# Side-chain replacements in a minibinder against a Cytophagales antitoxin-domain protein

The target is a Cytophagales protein containing an antitoxin Xre/MbcA/ParS-like toxin-binding domain, and the sequence here may be just one domain of it. The site lies toward its C-terminus, where helices and loops present a mix of aromatic, aliphatic and charged side chains.

Target sequence: MKTNQQLAPQLTGLRAKRPVQIKPNGLDARLNQLAQQLGVTLKELAPLLQLSESTLHRLRRQNALSGPTAERVELLQQAIQHGLRVYAGNEQALRDWLRYPLGELDGRTPLQTLTTIAGFTQVNDVLGRIEHGIFY

Starting binder, 65 residues: NNNQKYSKQVKITLKAHQRIIEILRELKREGKSREEMVEIIRKRLGRFFPPSFVEERIKEILKIV

Co-folded model of the target and the binder:
Amino acid sequence: MKTNQQLAPQLTGLRAKRPVQIKPNGLDARLNQLAQQLGVTLKELAPLLQLSESTLHRLRRQNALSGPTAERVELLQQAIQHGLRVYAGNEQALRDWLRYPLGELDGRTPLQTLTTIAGFTQVNDVLGRIEHGIFY
Amino acid sequence: NNNQKYSKQVKITLKAHQRIIEILRELKREGKSREEMVEIIRKRLGRFFPPSFVEERIKEILKIV
């Protein structure tokens, strides 16, 4: 983004109240939070988004996501929020759950399952049943 | 975790907690022994949760029923 044309006369003055160091890469902050909540490195986040590490690095620098990648980020965020509701906000419990093979996921972990679109539905279904106390 | 003797106790939603208690109460009314109720809950919850969570949940609920 070329901020100089906005920073010249009036926009610079209007934006002087904002912290000077606050020019966050919105995507970078979003991906770091997602990785933290999942308990993975950014390196490990790449396959969950169906990206190579190099592609993920490039998208972070560009501060932009393609439509399909943005959708996968949204789905992961939705699954995390769902899991946090189940675990009453306990992030470590959610991280532990995400790493354990479950009978309802045919012996796969929730993290392994979240690598596919069908898997998002499966994980959210399991979380929904937990949330509503539906334990066959 | 301010209470270290309970540091690994994991909370779950109130709705899920109450539903598990209802299952145990029904099993008790059916005449199931305490051991039978524990085995049934362990089997059902074990498909959704890690074993450590399941065992902690069972211990907590048995204090109530």

All structures and outcomes here are computed by a structural model, so the effects are plausible but unmeasured.

The target's helices contribute V86, Y87, A93, W97, I130 and H132, and its loops contribute Y100, E104 and F135. Residues numbered 85 and above are the target's, and lower numbers are the binder's. Each trial modifies the reference, the best design so far, and is compared with it.

## Trial 1: R19->H and F48->Y

In helix 1, R19 rests against target G133. In helix 2, F48 packs among target E104, V126, R129, I130 and F135, and its backbone hydrogen-bonds to W97. Carrying both replacements, the modelled complex appears less stable than the reference.

H19 hydrogen-bonds to the backbone of H132 and G133. Y48 bonds to the backbone of I134 and Y136 but leaves V126 and R129. The new polar contacts may not repay the lost packing.

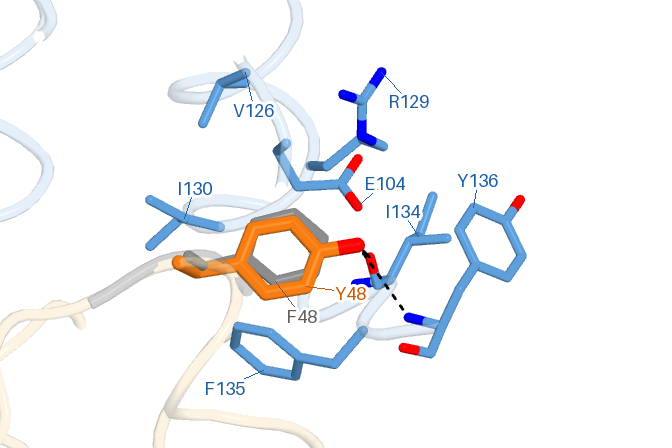
F48->Y near target E104, V126, R129, I130 and F135, with the old side chain gray, the new one orange and target residues blue. These views use one predicted model apiece and draw its polar contacts as dashes; the text goes by what most predictions agree on, which may be fewer bonds.

## Trial 2: R44->N and F48->Q

R44, in helix 2, touches target F135, while F48 occupies the pocket beside I130. The predicted verdict on this variant: destabilizing for binding.

N44 touches F135 and Y136. Q48 hydrogen-bonds to E104 and the I134 backbone but loses V126 and R129, and binder R47 loses its salt bridge to E104. An amide probably substitutes poorly for a broad nonpolar ring.

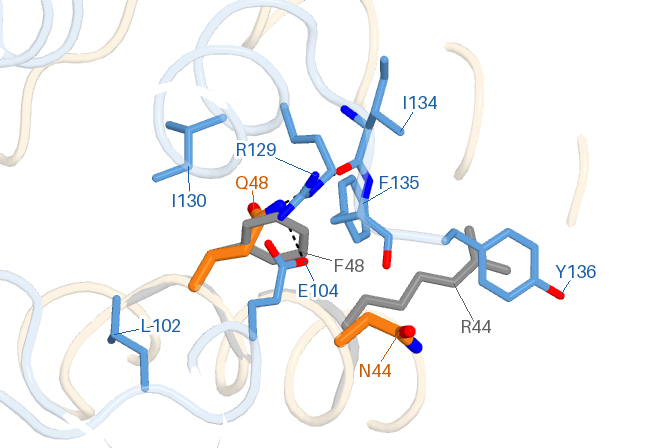
F48->Q and R44->N with target E104, I130, I134, F135 and Y136.

## Trial 3: L45->Y and F48->I

Both L45 and F48 pack against target F135 from helix 2. After these replacements, the binder is predicted to hold the target far more loosely than the reference does.

The model cannot place this binder reliably, so there are no contacts to explain the result.

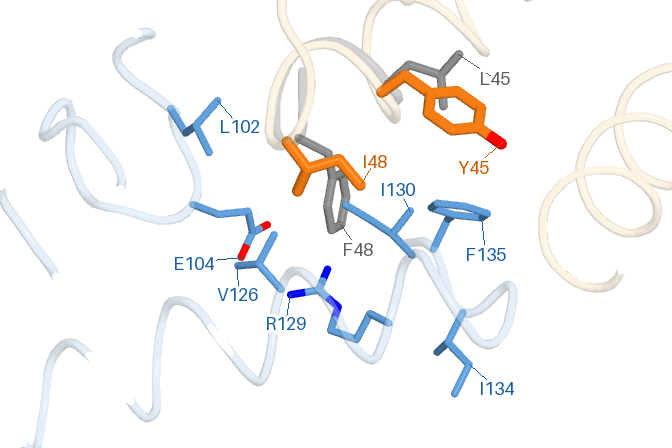
F48->I and L45->Y with target E104, V126, I130 and F135.

## Trial 4: I20->F and R44->K

I20, in helix 1, and R44 both lie against target F135. The sequence containing these replacements binds more loosely in the prediction.

F20 keeps the F135 contact, but K44 only grazes Y136. Lysine lacks arginine's flat guanidinium group, which may cover the ring better, although F20 could share the blame.

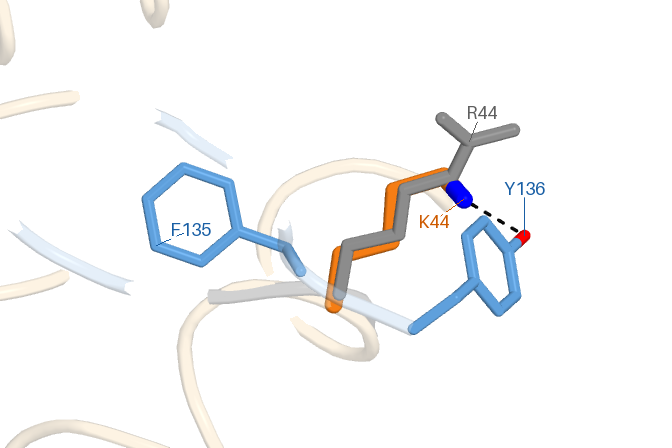
R44->K beside target F135 and Y136.

## Trial 5: I12->L and T13->P

In the loop before helix 1, I12 brushes target V86 and I130. T13 packs against V86 and shares a backbone hydrogen bond with it. The pair leaves the design a stronger predicted binder, and it becomes the reference.

P13 gives up the hydrogen bond but contacts V86, I130 and E131, while L12 just reaches F135. Binder Y6, V10 and A16 gain contacts with Q92, N90 and F135, respectively. Proline may stiffen the loop in a shape that fits, though neither replacement is tested alone.

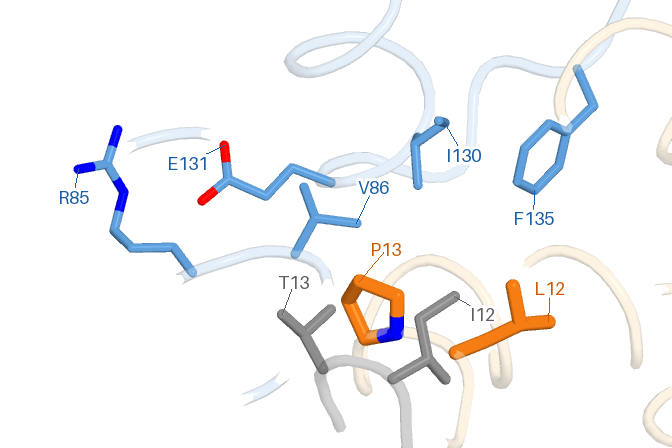
T13->P and I12->L with target V86, I130, E131 and F135.

## Trial 6: R44->K and F49->Y

R44 now touches target F135 and Y136. F49, in the loop after helix 2, lies against Y87, I130 and F135. By the model, these replacements probably impair binding greatly.

K44 makes only faint contact with F135, Y49 loses it, and binder R47 loses its side-chain contacts with G103. The loss exceeds that of trial 4, which also has K44, suggesting that a hydroxyl at 49 suits this nonpolar patch poorly.

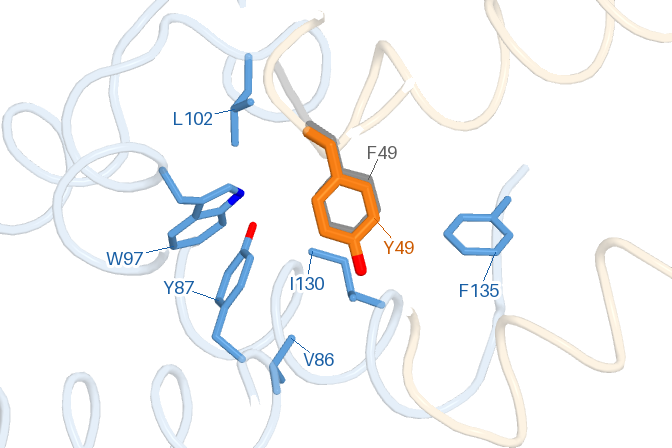
F49->Y with target Y87, W97, I130 and F135.

## Trial 7: V10->Y and P13->W

Loop residue V10 touches target Y87 and N90, and P13 touches V86, I130 and E131. With both replacements, the modelled complex appears much less stable than the reference.

Y10 finds no lasting contact, and W13 trades the proline's partners for Y87. Large rings probably keep this loop from lying close to the target.

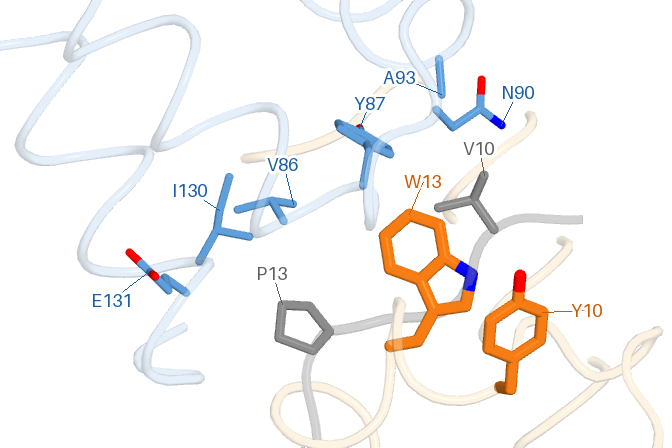
P13->W and V10->Y with target V86, Y87, N90, I130 and E131.

## Trial 8: V10->L and L45->A

V10 sits against target Y87 and N90, and L45 against F135. The computed verdict: strongly destabilizing for binding.

Neither new residue keeps a consistent contact. Binder F48 also loses V126 and F49 loses Y87, despite some gains elsewhere. Alanine is probably too short to reach F135, and leucine may not fit where valine does.

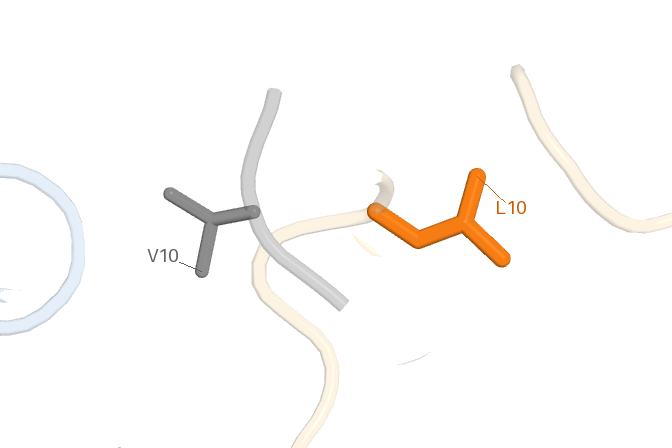
V10->L with the old binder laid onto the new pose, and no target residue near enough to draw.

## Trial 9: I20->Y and F49->I

I20 touches target F135, and F49 spans Y87, I130 and F135. After these replacements, the binder's expected hold is far looser than the reference's.

Y20 stays on F135, but I49 keeps only I130, and binder V10, P13 and A16 shed contacts. Isoleucine's branching close to the backbone may keep it from reaching Y87, though Y20 may also contribute.

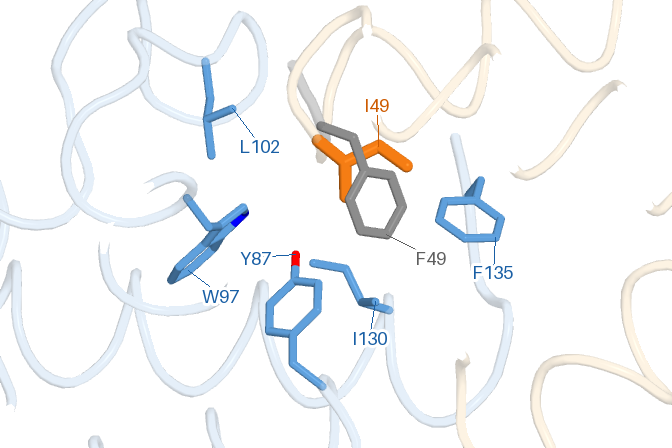
F49->I with target Y87, I130 and F135.

## Trial 10: K15->S and L45->W

K15, in helix 1, lies against target H132, and L45 against F135. The sequence containing both replacements is predicted to bind much more loosely.

S15 leaves H132 for a hydrogen bond to the E131 backbone. W45 retains F135, but binder Y6, V10 and P13 lose contacts. Tryptophan's bulk may shift the binder, and serine may be too short to pack against H132.

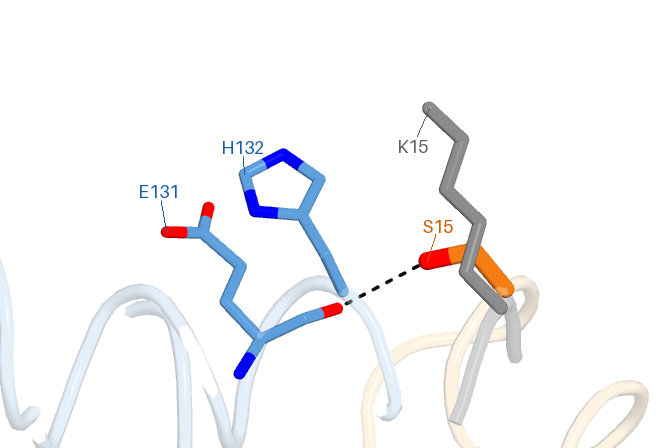
K15->S beside target E131 and H132.

## Trial 11: A16->G and P51->S

A16, in helix 1, touches target F135, and P51, in helix 3, touches Y100. These replacements leave a weaker predicted binder.

G16 only skims G133 and F135, S51 only skims Y100, and binder P13 loses V86. Both changes remove nonpolar surface and add backbone freedom, and either effect could be costly.

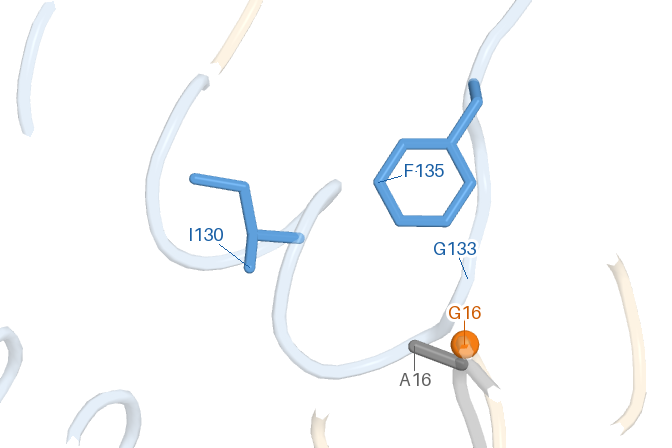
A16->G with target I130, G133 and F135.

## Trial 12: V10->M and P51->K

V10 contacts target Y87 and N90, while P51 rests on Y100. The prediction is that this pair probably impairs binding severely.

M10 packs against Y87 and A93, and K51 scarcely reaches Y100. Losing proline's fit against that ring may matter, but these modest changes do not explain so large a drop.

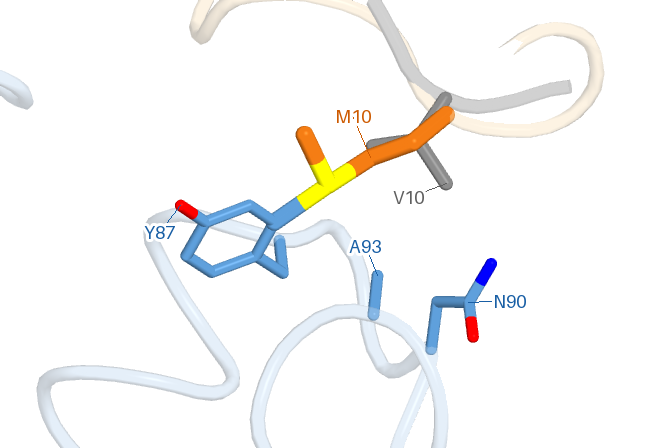
V10->M with target Y87, N90 and A93.

## Trial 13: I20->F and F48->Y

I20 touches target F135, and F48 sits among E104, V126, R129, I130 and F135. Carrying these replacements, the computed complex appears less stable than the reference.

F20 retains F135. Y48 keeps most of the packing, this time including V126, and hydrogen-bonds to R129 and the Y136 backbone. The contacts offer no clear cause, but each replacement has now fared worse with different partners.

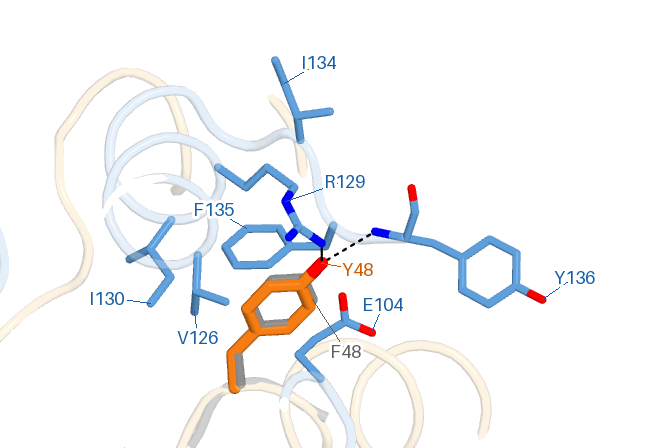
F48->Y with target V126, R129, I130, F135 and Y136.

## Trial 14: N3->E and K15->M

N3, near the binder's N-terminus, touches target D96, and K15 touches H132. The predicted verdict: roughly neutral for binding, so the reference stays.

E3 barely meets D96, and M15 preserves the H132 contact. Position 15 apparently does not need a positive charge.

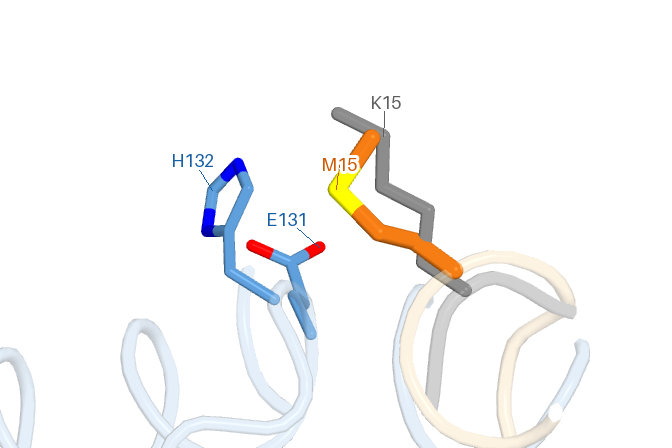
K15->M beside target E131 and H132.

## Trial 15: K15->E and F49->L

K15 packs against target H132, and F49 against Y87, I130 and F135. After these replacements, the binder is predicted to hold the target more tightly, and this design becomes the reference.

E15 keeps the packing and adds a hydrogen bond to H132. L49 loses F135 but, unlike I49, retains both Y87 and I130. Binder V10 moves from N90 to A93, L12 gains Y87 and P50 gains W97, while Y6 loses Q92 and P13 loses I130. The carboxylate plausibly suits histidine, and leucine may let its neighbors settle closer, but their contributions cannot be separated.

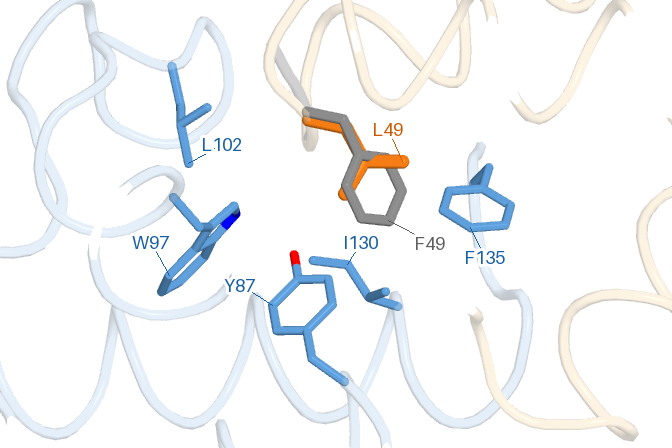
F49->L with target Y87, W97, I130 and F135.

## Trial 16: P50->W and F53->V

Loop residue P50 touches target W97 and Y100. F53, in helix 3, touches Y87, A93 and D96. The sequence containing both replacements binds with about the same predicted tightness, and it is not carried forward.

V53 has no persistent contact, but W50 covers Y87, A93 and D96 as well as W97 and Y100. The tryptophan seems to take over the phenylalanine's role.

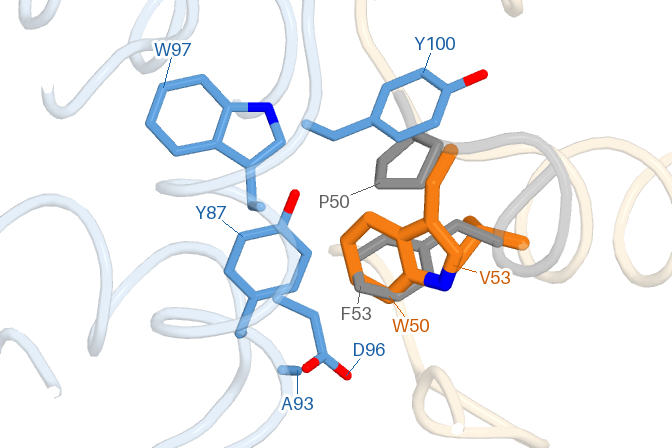
P50->W and F53->V with target Y87, A93, D96, W97 and Y100.

## Trial 17: P50->K and F53->L

P50 again starts against target W97 and Y100, and F53 against Y87, A93 and D96. This pair leaves the design a weaker binder in the model.

K50 forms a salt bridge with D96 and keeps Y100 but loses W97. L53 only brushes Y87, which binder L12 also loses. An exposed salt bridge probably cannot replace a ring covering this patch.

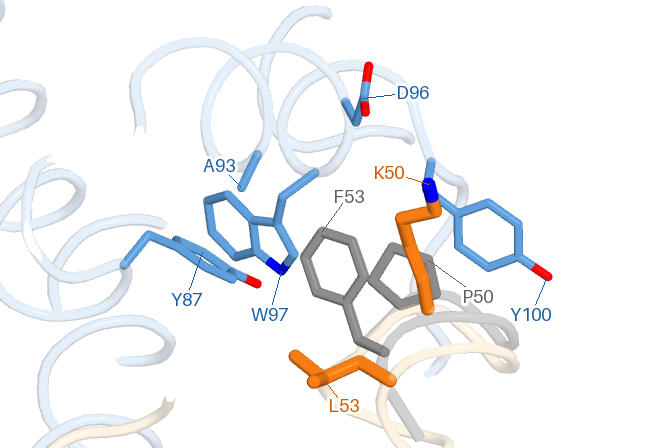
P50->K and F53->L with target Y87, D96, W97 and Y100.

## Trial 18: R19->N and L49->F

R19 touches target G133, and L49 touches Y87 and I130. According to the model, these replacements probably impair binding.

N19 keeps G133 and hydrogen-bonds to the H132 backbone. F49 regains F135, but binder L12 loses Y87, P13 loses V86 and P50 loses W97. This partly reverses the shifts of trial 15 and hints that leucine fits better, though N19 may also be responsible.

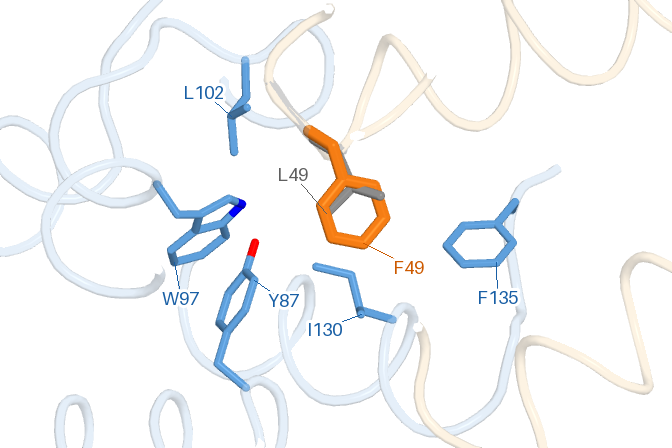
L49->F with target Y87, W97, I130 and F135.

## The resulting design

The best design is that of trial 15, carrying I12->L, T13->P, K15->E and F49->L. Its predicted binding is far better than the starting binder's, and its interface is modelled with confidence.

Final binder: NNNQKYSKQVKLPLEAHQRIIEILRELKREGKSREEMVEIIRKRLGRFLPPSFVEERIKEILKIV

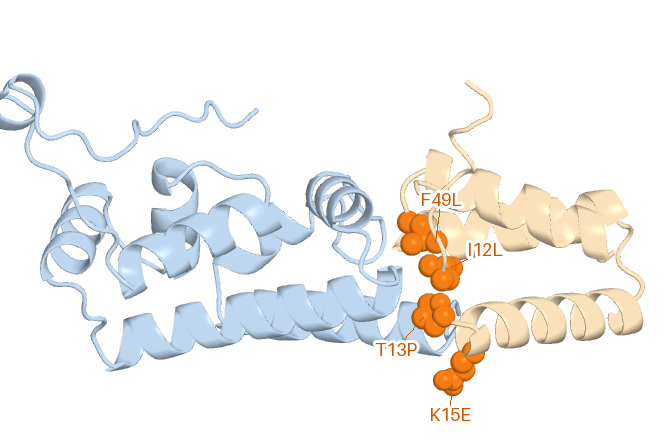
The whole final complex, with the target pale blue, the binder pale orange and side chains that differ from the start as orange spheres.

## What this target wants from a binder

The predictions favor a nonpolar core around target I130 and F135. Phenylalanine at binder position 48 fills the pocket, I20, L45 and R44 flank F135, and leucine at 49 bridges Y87 and I130. Alongside, R47 provides backbone hydrogen bonds to G103 and E104 and a salt bridge to E104.

Toward the edges, they favor a compact loop of V10, L12 and P13 against target V86 and Y87. Position 15 suits a side chain long enough to pack against H132, with hydrogen-bonding glutamate in the best design. Proline at 51 suits Y100, and the Y87, A93 and D96 patch seems to need an aromatic ring, from either F53 or a tryptophan at 50.

The predictions disfavor larger residues at 10 and 13, aromatics at 20 and 45, alanine at 45, tyrosine or isoleucine at 49, and trading nonpolar packing for polar contacts. Because all replacements come in pairs, these preferences for individual positions remain inferences.